# Fitting a nanobody to an archaeal FeS cluster biogenesis protein

The surface this nanobody covers is largely hydrophobic, with leucine, isoleucine and phenylalanine side chains from helical and strand segments, bordered by loops and a few acidic residues. It belongs to an FeS cluster biogenesis domain-containing protein from an Archaeoglobales archaeon. All structures and binding changes described here are computational predictions, not observations.

Target sequence: MLISEKAVEYLRENSIKEIRLSLFFDCSIKIKIELRKETSGQGIDFGGINVIADEDTLLFLEGLVIDVDLSNGGLIFRPE

Starting nanobody: EVQLVESGGGLVQAGGSLRLSCVASGITLSEYPIAWYRQPPGNERDWVATIVRRLIFYADSVKGRFTVSRDNAKNTLYLQMNSLEPEDTATYYCWDFAYQIWGQGTLVTVSS

Computed backbone of the complex, before any changes:
Amino acid sequence: MLISEKAVEYLRENSIKEIRLSLFFDCSIKIKIELRKETSGQGIDFGGINVIADEDTLLFLEGLVIDVDLSNGGLIFRPE
Amino acid sequence: EVQLVESGGGLVQAGGSLRLSCVASGITLSEYPIAWYRQPPGNERDWVATIVRRLIFYADSVKGRFTVSRDNAKNTLYLQMNSLEPEDTATYYCWDFAYQIWGQGTLVTVSS
Repeated sequence: MLISEKAVEYLRENSIKEIRLSLFFDCSIKIKIELRKETSGQGIDFGGINVIADEDTLLFLEGLVIDVDLSNGGLIFRPE
Repeated sequence: EVQLVESGGGLVQAGGSLRLSCVASGITLSEYPIAWYRQPPGNERDWVATIVRRLIFYADSVKGRFTVSRDNAKNTLYLQMNSLEPEDTATYYCWDFAYQIWGQGTLVTVSS
């Protein structure tokens, strides 16, 4: 899993220091994203953004990039 | 360009078995989450199963009856469906999470 430079800048501009990623099971399998302005300090650092996810979620996201869709102003997942 | 093509659908009696295939081109199946969905006649698409690397997830309604497998040499995803019930009647689709691409679907009809 990678985070794009645009996504890091977007998160910093919104004072986000930590993102939490988890697999979500509701009629489908999806990724839940939680944004926090404070950090627990126990994650993986990506350009000053602390990332928290369990092993299965990291394995699911392997080879994907967290990016931002400027038309919607939100985080998206895309291939490298 | 990424493409997914499903095949192997047909008519089968309740209690029977069927194996579906999803052949991918333009993507290596082992790298990204790939899912099976199904759409019963007149209903919305429902998630069936997902495979990504060593992880396999199933919907509760198919656990123990359906098995996902992959042949990396053929870049093909399989869905083995056993103990089929009339409620399994649907068009089955494969779906790629990374590229948000659907296949065309393959129809499975389970007669009582």

Residues are numbered sequentially along each chain, not by an antibody scheme. Each trial mutates the working design, the best nanobody so far, whose binding loops are CDR1, CDR2 and CDR3.

## Around the target's F60, L64 and P79

Trial 1 is V52F/R53H/F57K/F97W. The binder's V52 rests on target F60, R53 meets target L59 and forms a salt bridge with E62, F57 covers target L23, F25 and I29, and F97 touches target F60, L64 and F77. With these mutations, the modelled complex appears much less stable than the starting one. No reliable pose emerges, and the loss cannot be assigned to any one change.

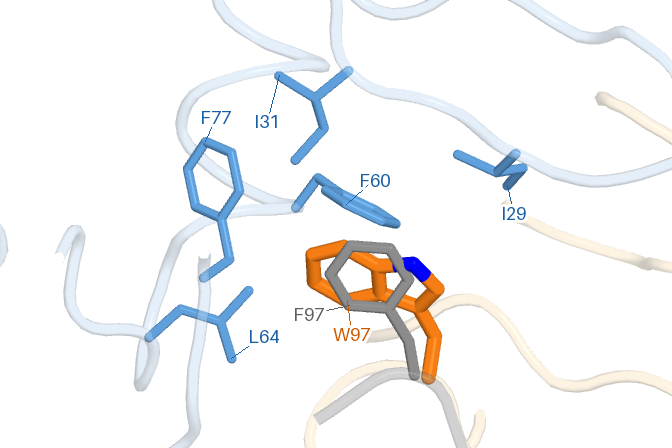
F97W beside target I29, I31, F60, L64 and F77, with the old side chain gray, the new one orange and target residues blue. Here and below, any dashes link polar atoms that lie close in one sampled model; the text goes by what most predictions agree on, which may be fewer bonds.

Trial 2, Y32I, replaces a CDR1 tyrosine lying against target L64 and P79. The predicted interaction loses strength. The isoleucine's placement is uncertain, but in this setting it may cover less of the patch than the broad ring does.

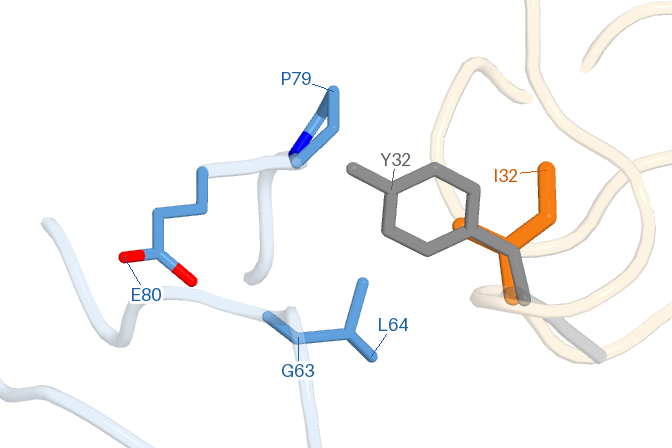
Y32I with target G63, L64, P79 and E80.

Trial 3 is P33F, at the neighboring proline, which sits on target F60. The mutation is expected to reduce affinity sharply. There is no dependable structure to inspect, though a phenyl ring plausibly needs more room than the compact proline occupies.

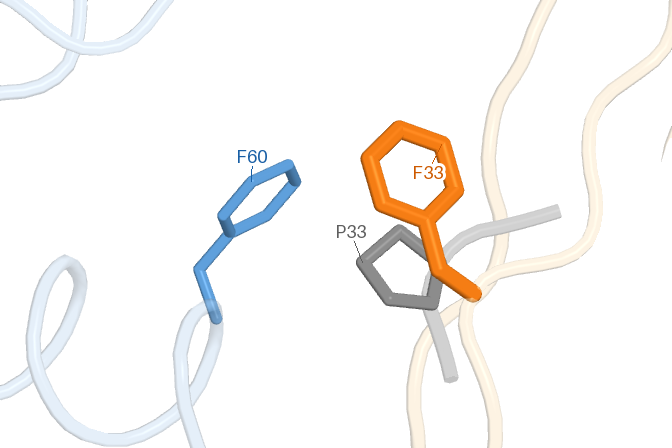
P33F next to target F60.

Trial 4 combines P33M/R53Y/F97L/Y99L. In the binder, P33 and F97 share target F60, R53 pairs with target E62, and Y99 leans on target P79. The computed complex appears far less stable and has no well-defined arrangement. Losing the proline may again contribute, although the other mutations cloud the comparison.

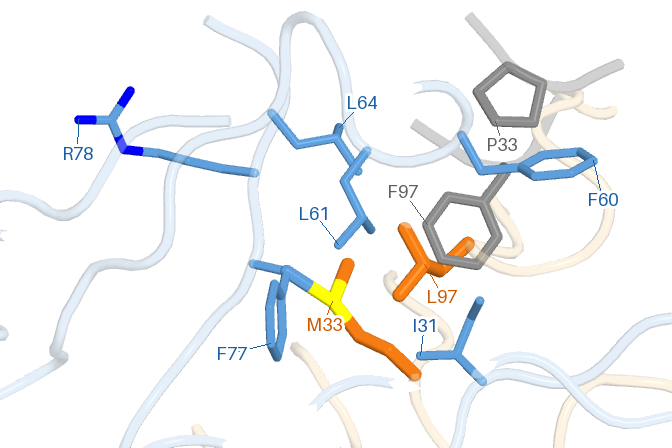
F97L and P33M with target I31, F60, L61, L64, F77 and R78.

Trial 5, Y32S/T50V/R53P/F97V, removes the binder's Y32 and F97 rings from target L64, alters T50 against target I29, and takes R53 away from target E62. The modelled interaction weakens. Its new contacts are unresolved, but serine and valine probably bury less hydrophobic surface than the rings.

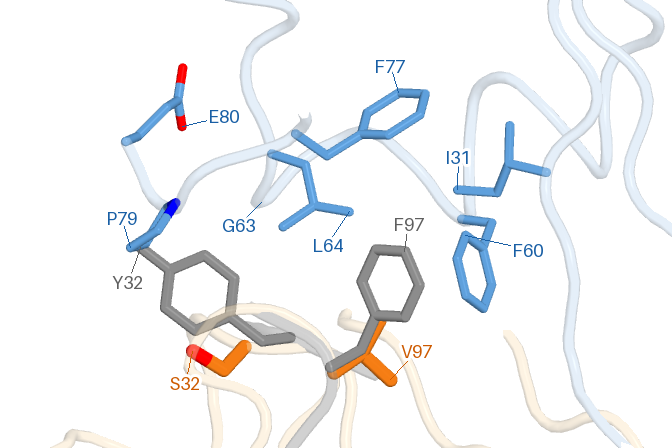
F97V and Y32S near target I31, F60, L64, F77 and P79.

Trial 6 is A98V, enlarging a CDR3 alanine that touches target P79. Predicted affinity falls. No clear pose shows why, though a branched side chain may fit this part of the loop poorly.

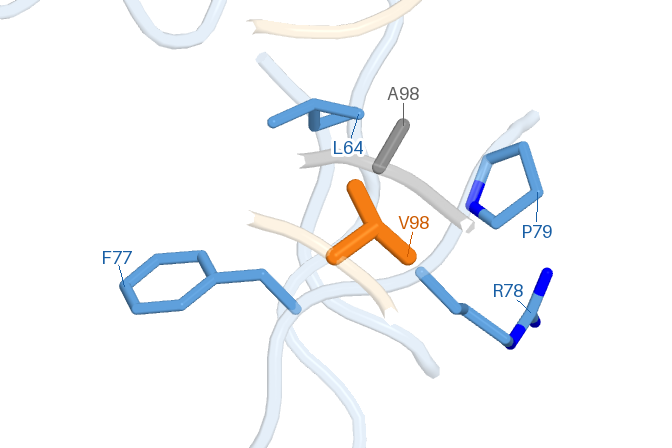
A98V with target L64, F77, R78 and P79.

## CDR2 and the acidic edge

Trial 7 is T50G/R53T/R54V/L55A. The binder's T50 touches target I29, R53 and R54 form salt bridges with target E62 and E55 respectively, and L55 lies against target D56 and L59. Carrying these mutations, the complex is predicted to be much less stable. Its geometry is uncertain, but trimming so much of CDR2 at once may remove too much contact surface.

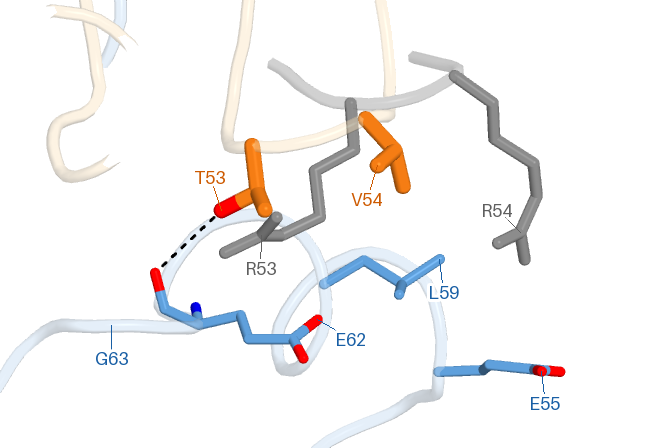
R53T and R54V with target E55, L59, E62 and G63.

Trial 8 makes Y32R/V52S/R54K/L55F. Beforehand, the binder's Y32 meets target L64 and P79, V52 meets target F60, and R54 and L55 both touch target L59. The computed interaction loses a great deal of strength, and the nanobody cannot be placed reliably. Putting charged or polar groups against hydrophobic partners is one possible cause.

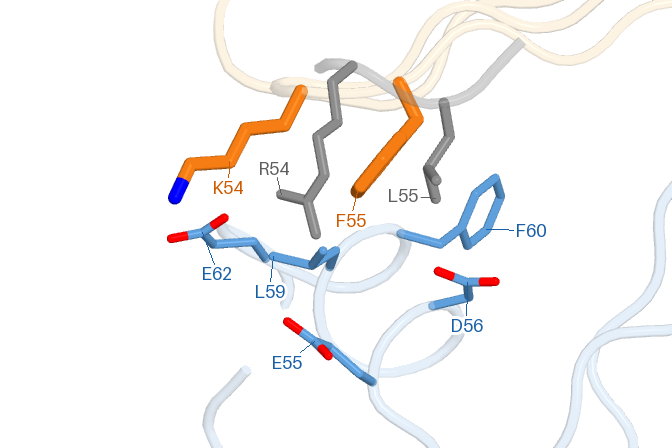
L55F and R54K with target E55, D56, L59, F60 and E62.

Trial 9 is L29N/R53G/F57G/A98M. The binder's L29 has no lasting target contact, while R53 holds target E62, F57 covers target L23, F25 and I29, and A98 touches target P79. These mutations are predicted to cut affinity severely, leaving no trustworthy pose. The glycines may both remove packing and loosen CDR2. The starting sequence remains the working design.

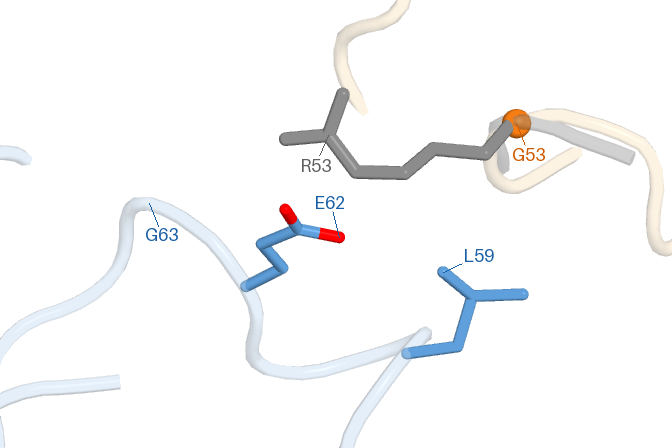
R53G, laid onto the earlier design's pose, with target L59, E62 and G63.

Trial 10 is E31K/Y32I/T50G/R53Q. The binder's E31 grazes target E62, Y32 lies on target L64 and P79, and T50 touches target I29. Binder R53 contacts target L59 and holds E62 through a salt bridge and a hydrogen bond to its backbone. The modelled complex appears more stable, and this variant becomes the working design.

The new side chains do little directly: K31 brushes target G63, Q53 rests on target L59, and I32 and G50 make no consistent contact. Elsewhere, binder P33 reaches target L64, and the framework residues Y37 and W47 gain hydrogen bonds to the backbone of target I29 and D26 respectively. Binder L55 leaves target L59.

This suggests that the nanobody settles differently, with its framework better engaged. No single mutation can take the credit. Y32I loses alone and T50G belongs to an earlier losing set, so their value may depend on their neighbors.

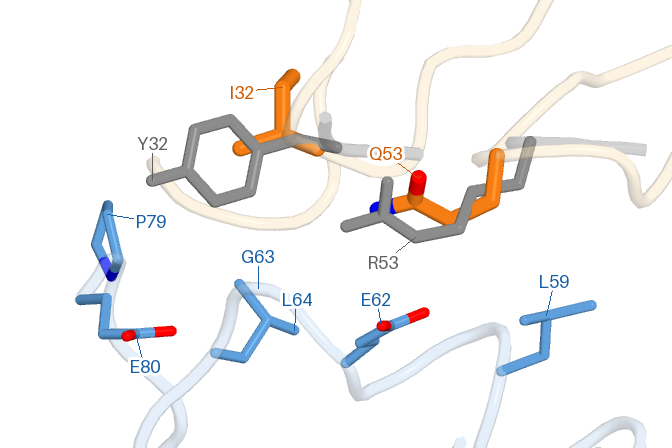
R53Q and Y32I with target L59, E62, G63, L64, P79 and E80.

## The hydrophobic patch around target I29, I31 and F60

Trial 11 applies P33I/A35V/L55I/F97L. The binder's P33 now touches target F60 and L64, A35 skims target I29, L55 meets target D56, and F97 nestles among target I31, F60, L64 and F77. The predicted interaction is far weaker, with no settled pose. All the replacements are hydrophobic, which suggests that shape matters as well as chemistry.

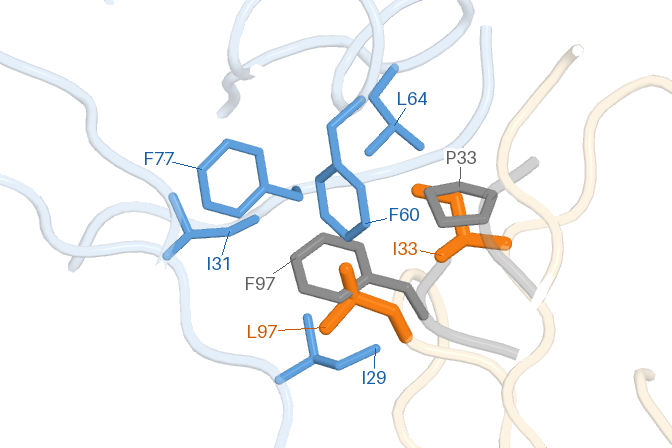
F97L and P33I with target I29, I31, F60, L64 and F77.

Trial 12 is A35L/R54K/L55M/F97N. Binder A35, R54 and L55 lie by target I29, L59 and D56 respectively, and F97 occupies the same hydrophobic cluster. Incorporating the set is expected to reduce affinity greatly. The new contacts are unknown, but a polar asparagine seems a poor substitute for a ring among nonpolar neighbors.

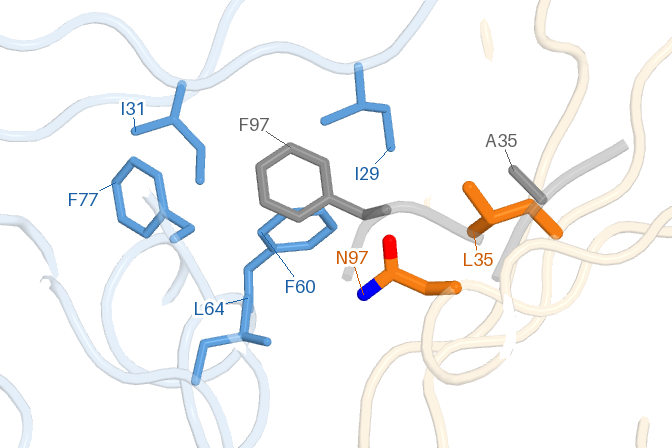
F97N and A35L with target I29, I31, F60, L64 and F77.

Trial 13 makes F57L alone, where the binder's ring now spans target F25 and F60. The computed complex appears much less stable. Although the leucine cannot be located with confidence, it presumably lacks the reach and flat face that suit these aromatic partners.

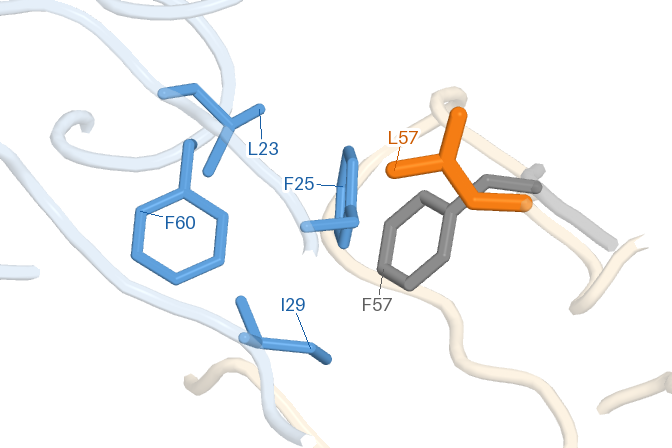
F57L with target L23, F25, I29 and F60.

Trial 14 is I32L/F57M/F97M/Y99W. The binder's I32 has no persistent partner, F57 and F97 both touch target F60 and its hydrophobic neighbors, and Y99 sits on target P79. The modelled interaction weakens greatly and yields no clear structure. Flexible methionines may be poor stand-ins for rigid rings, in keeping with the F57L result.

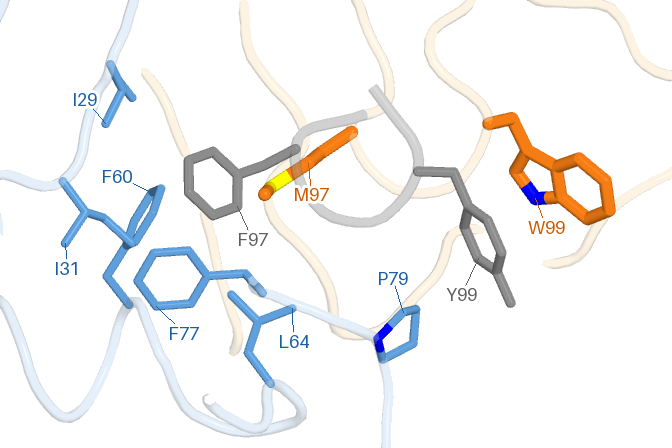
F97M and Y99W with target I29, I31, F60, L64, F77 and P79.

Trial 15, V52A, shortens a CDR2 side chain that rests on target F60. The mutation is predicted to boost affinity, and it joins the working design.

The alanine still touches target F60. Binder I32 now reaches target P79, Y37 presses against target I29, and Q53 meets target E62, while A98 loses target P79. A smaller residue probably lets the surrounding surfaces fit together more closely. Size may not be everything, since polar serine at this position is part of a losing set in trial 8.

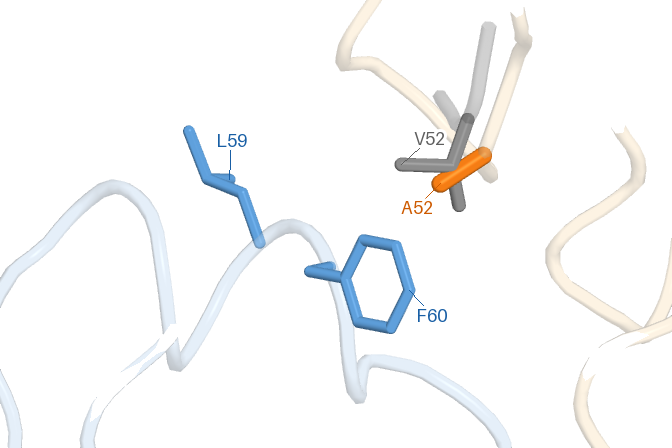
V52A with target L59 and F60.

Trial 16 is L55Y/F57M/W95L/F97V. Binder L55 now touches target F60, F57 covers target F25, I29 and F60, W95 meets target I29, and F97 contacts target I31, F60, L61, L64 and F77. The predicted complex appears far less stable. No firm pose results, but stripping these aromatic rings from the patch is a plausible cause.

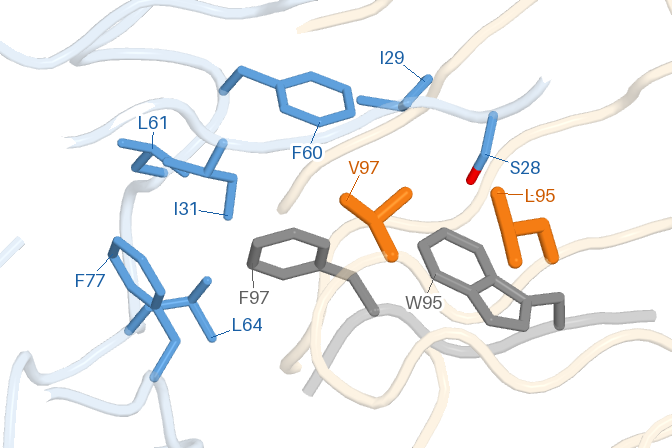
F97V and W95L with target S28, I29, I31, F60, L61, L64 and F77.

Trial 17, P33L, replaces the proline lying against target F60 and L64. The computed interaction loses much of its strength, and the leucine's position is unresolved. As with P33F, extra bulk or the loss of proline's backbone constraint could be responsible.

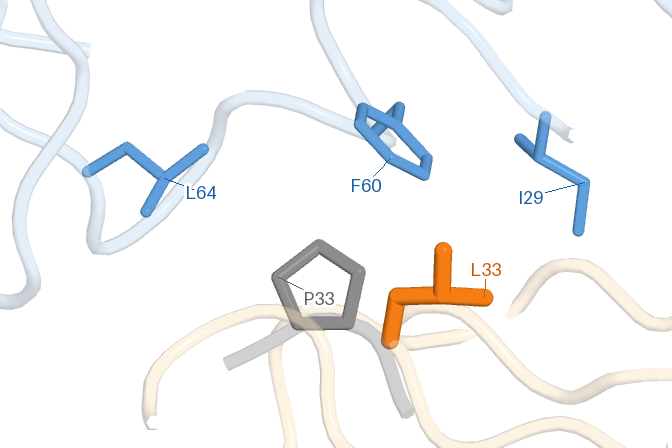
P33L with target I29, F60 and L64.

## The interface as a whole

The best design is the one from trial 15. It carries E31K/Y32I/T50G/V52A/R53Q and is predicted to bind far better than the start, with moderate confidence in the modelled interface.

Final nanobody: EVQLVESGGGLVQAGGSLRLSCVASGITLSKIPIAWYRQPPGNERDWVAGIAQRLIFYADSVKGRFTVSRDNAKNTLYLQMNSLEPEDTATYYCWDFAYQIWGQGTLVTVSS

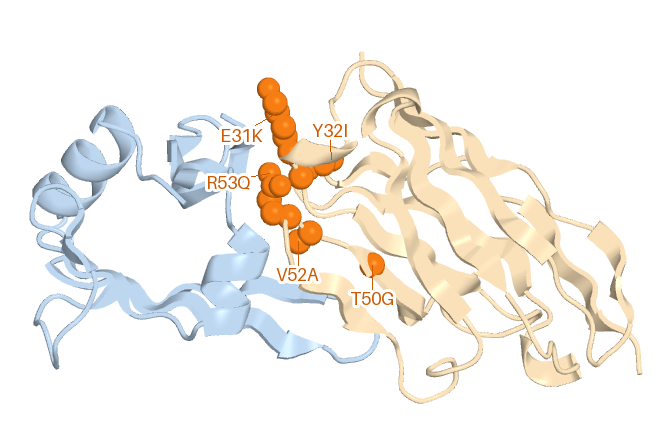
The whole final complex, with the target pale blue, the binder pale orange and side chains that differ from the start as orange spheres.

The predictions favor a binder that surrounds target F60 with compact side chains and aromatic rings. Single mutations give the clearest support: proline over leucine or phenylalanine at binder position 33, alanine over valine at 52 and, in the starting design, at 98, and phenylalanine over leucine at 57. Binder F97 also looks central, reaching target I31, F60, L61, L64 and F77. Every variant that replaces it fares worse, though none changes it alone.

Around this center, binder Y37 and W47 pack against the target's F25 to I29 stretch and hydrogen bond to its backbone, while W95, L55 and Y99 cover target I29, F60 and P79 respectively. The case for keeping them rests mainly on their modelled contacts. Binder K31, I32, G50 and Q53 are favored as a group, which suggests that the salt bridge to target E62 is dispensable.

The predictions argue against adding bulk at binder position 33, or trading the rings at 57 and 97 for aliphatic or polar side chains. Hydrophobicity alone does not appear to be enough for this target, and each side chain also needs a shape that fits.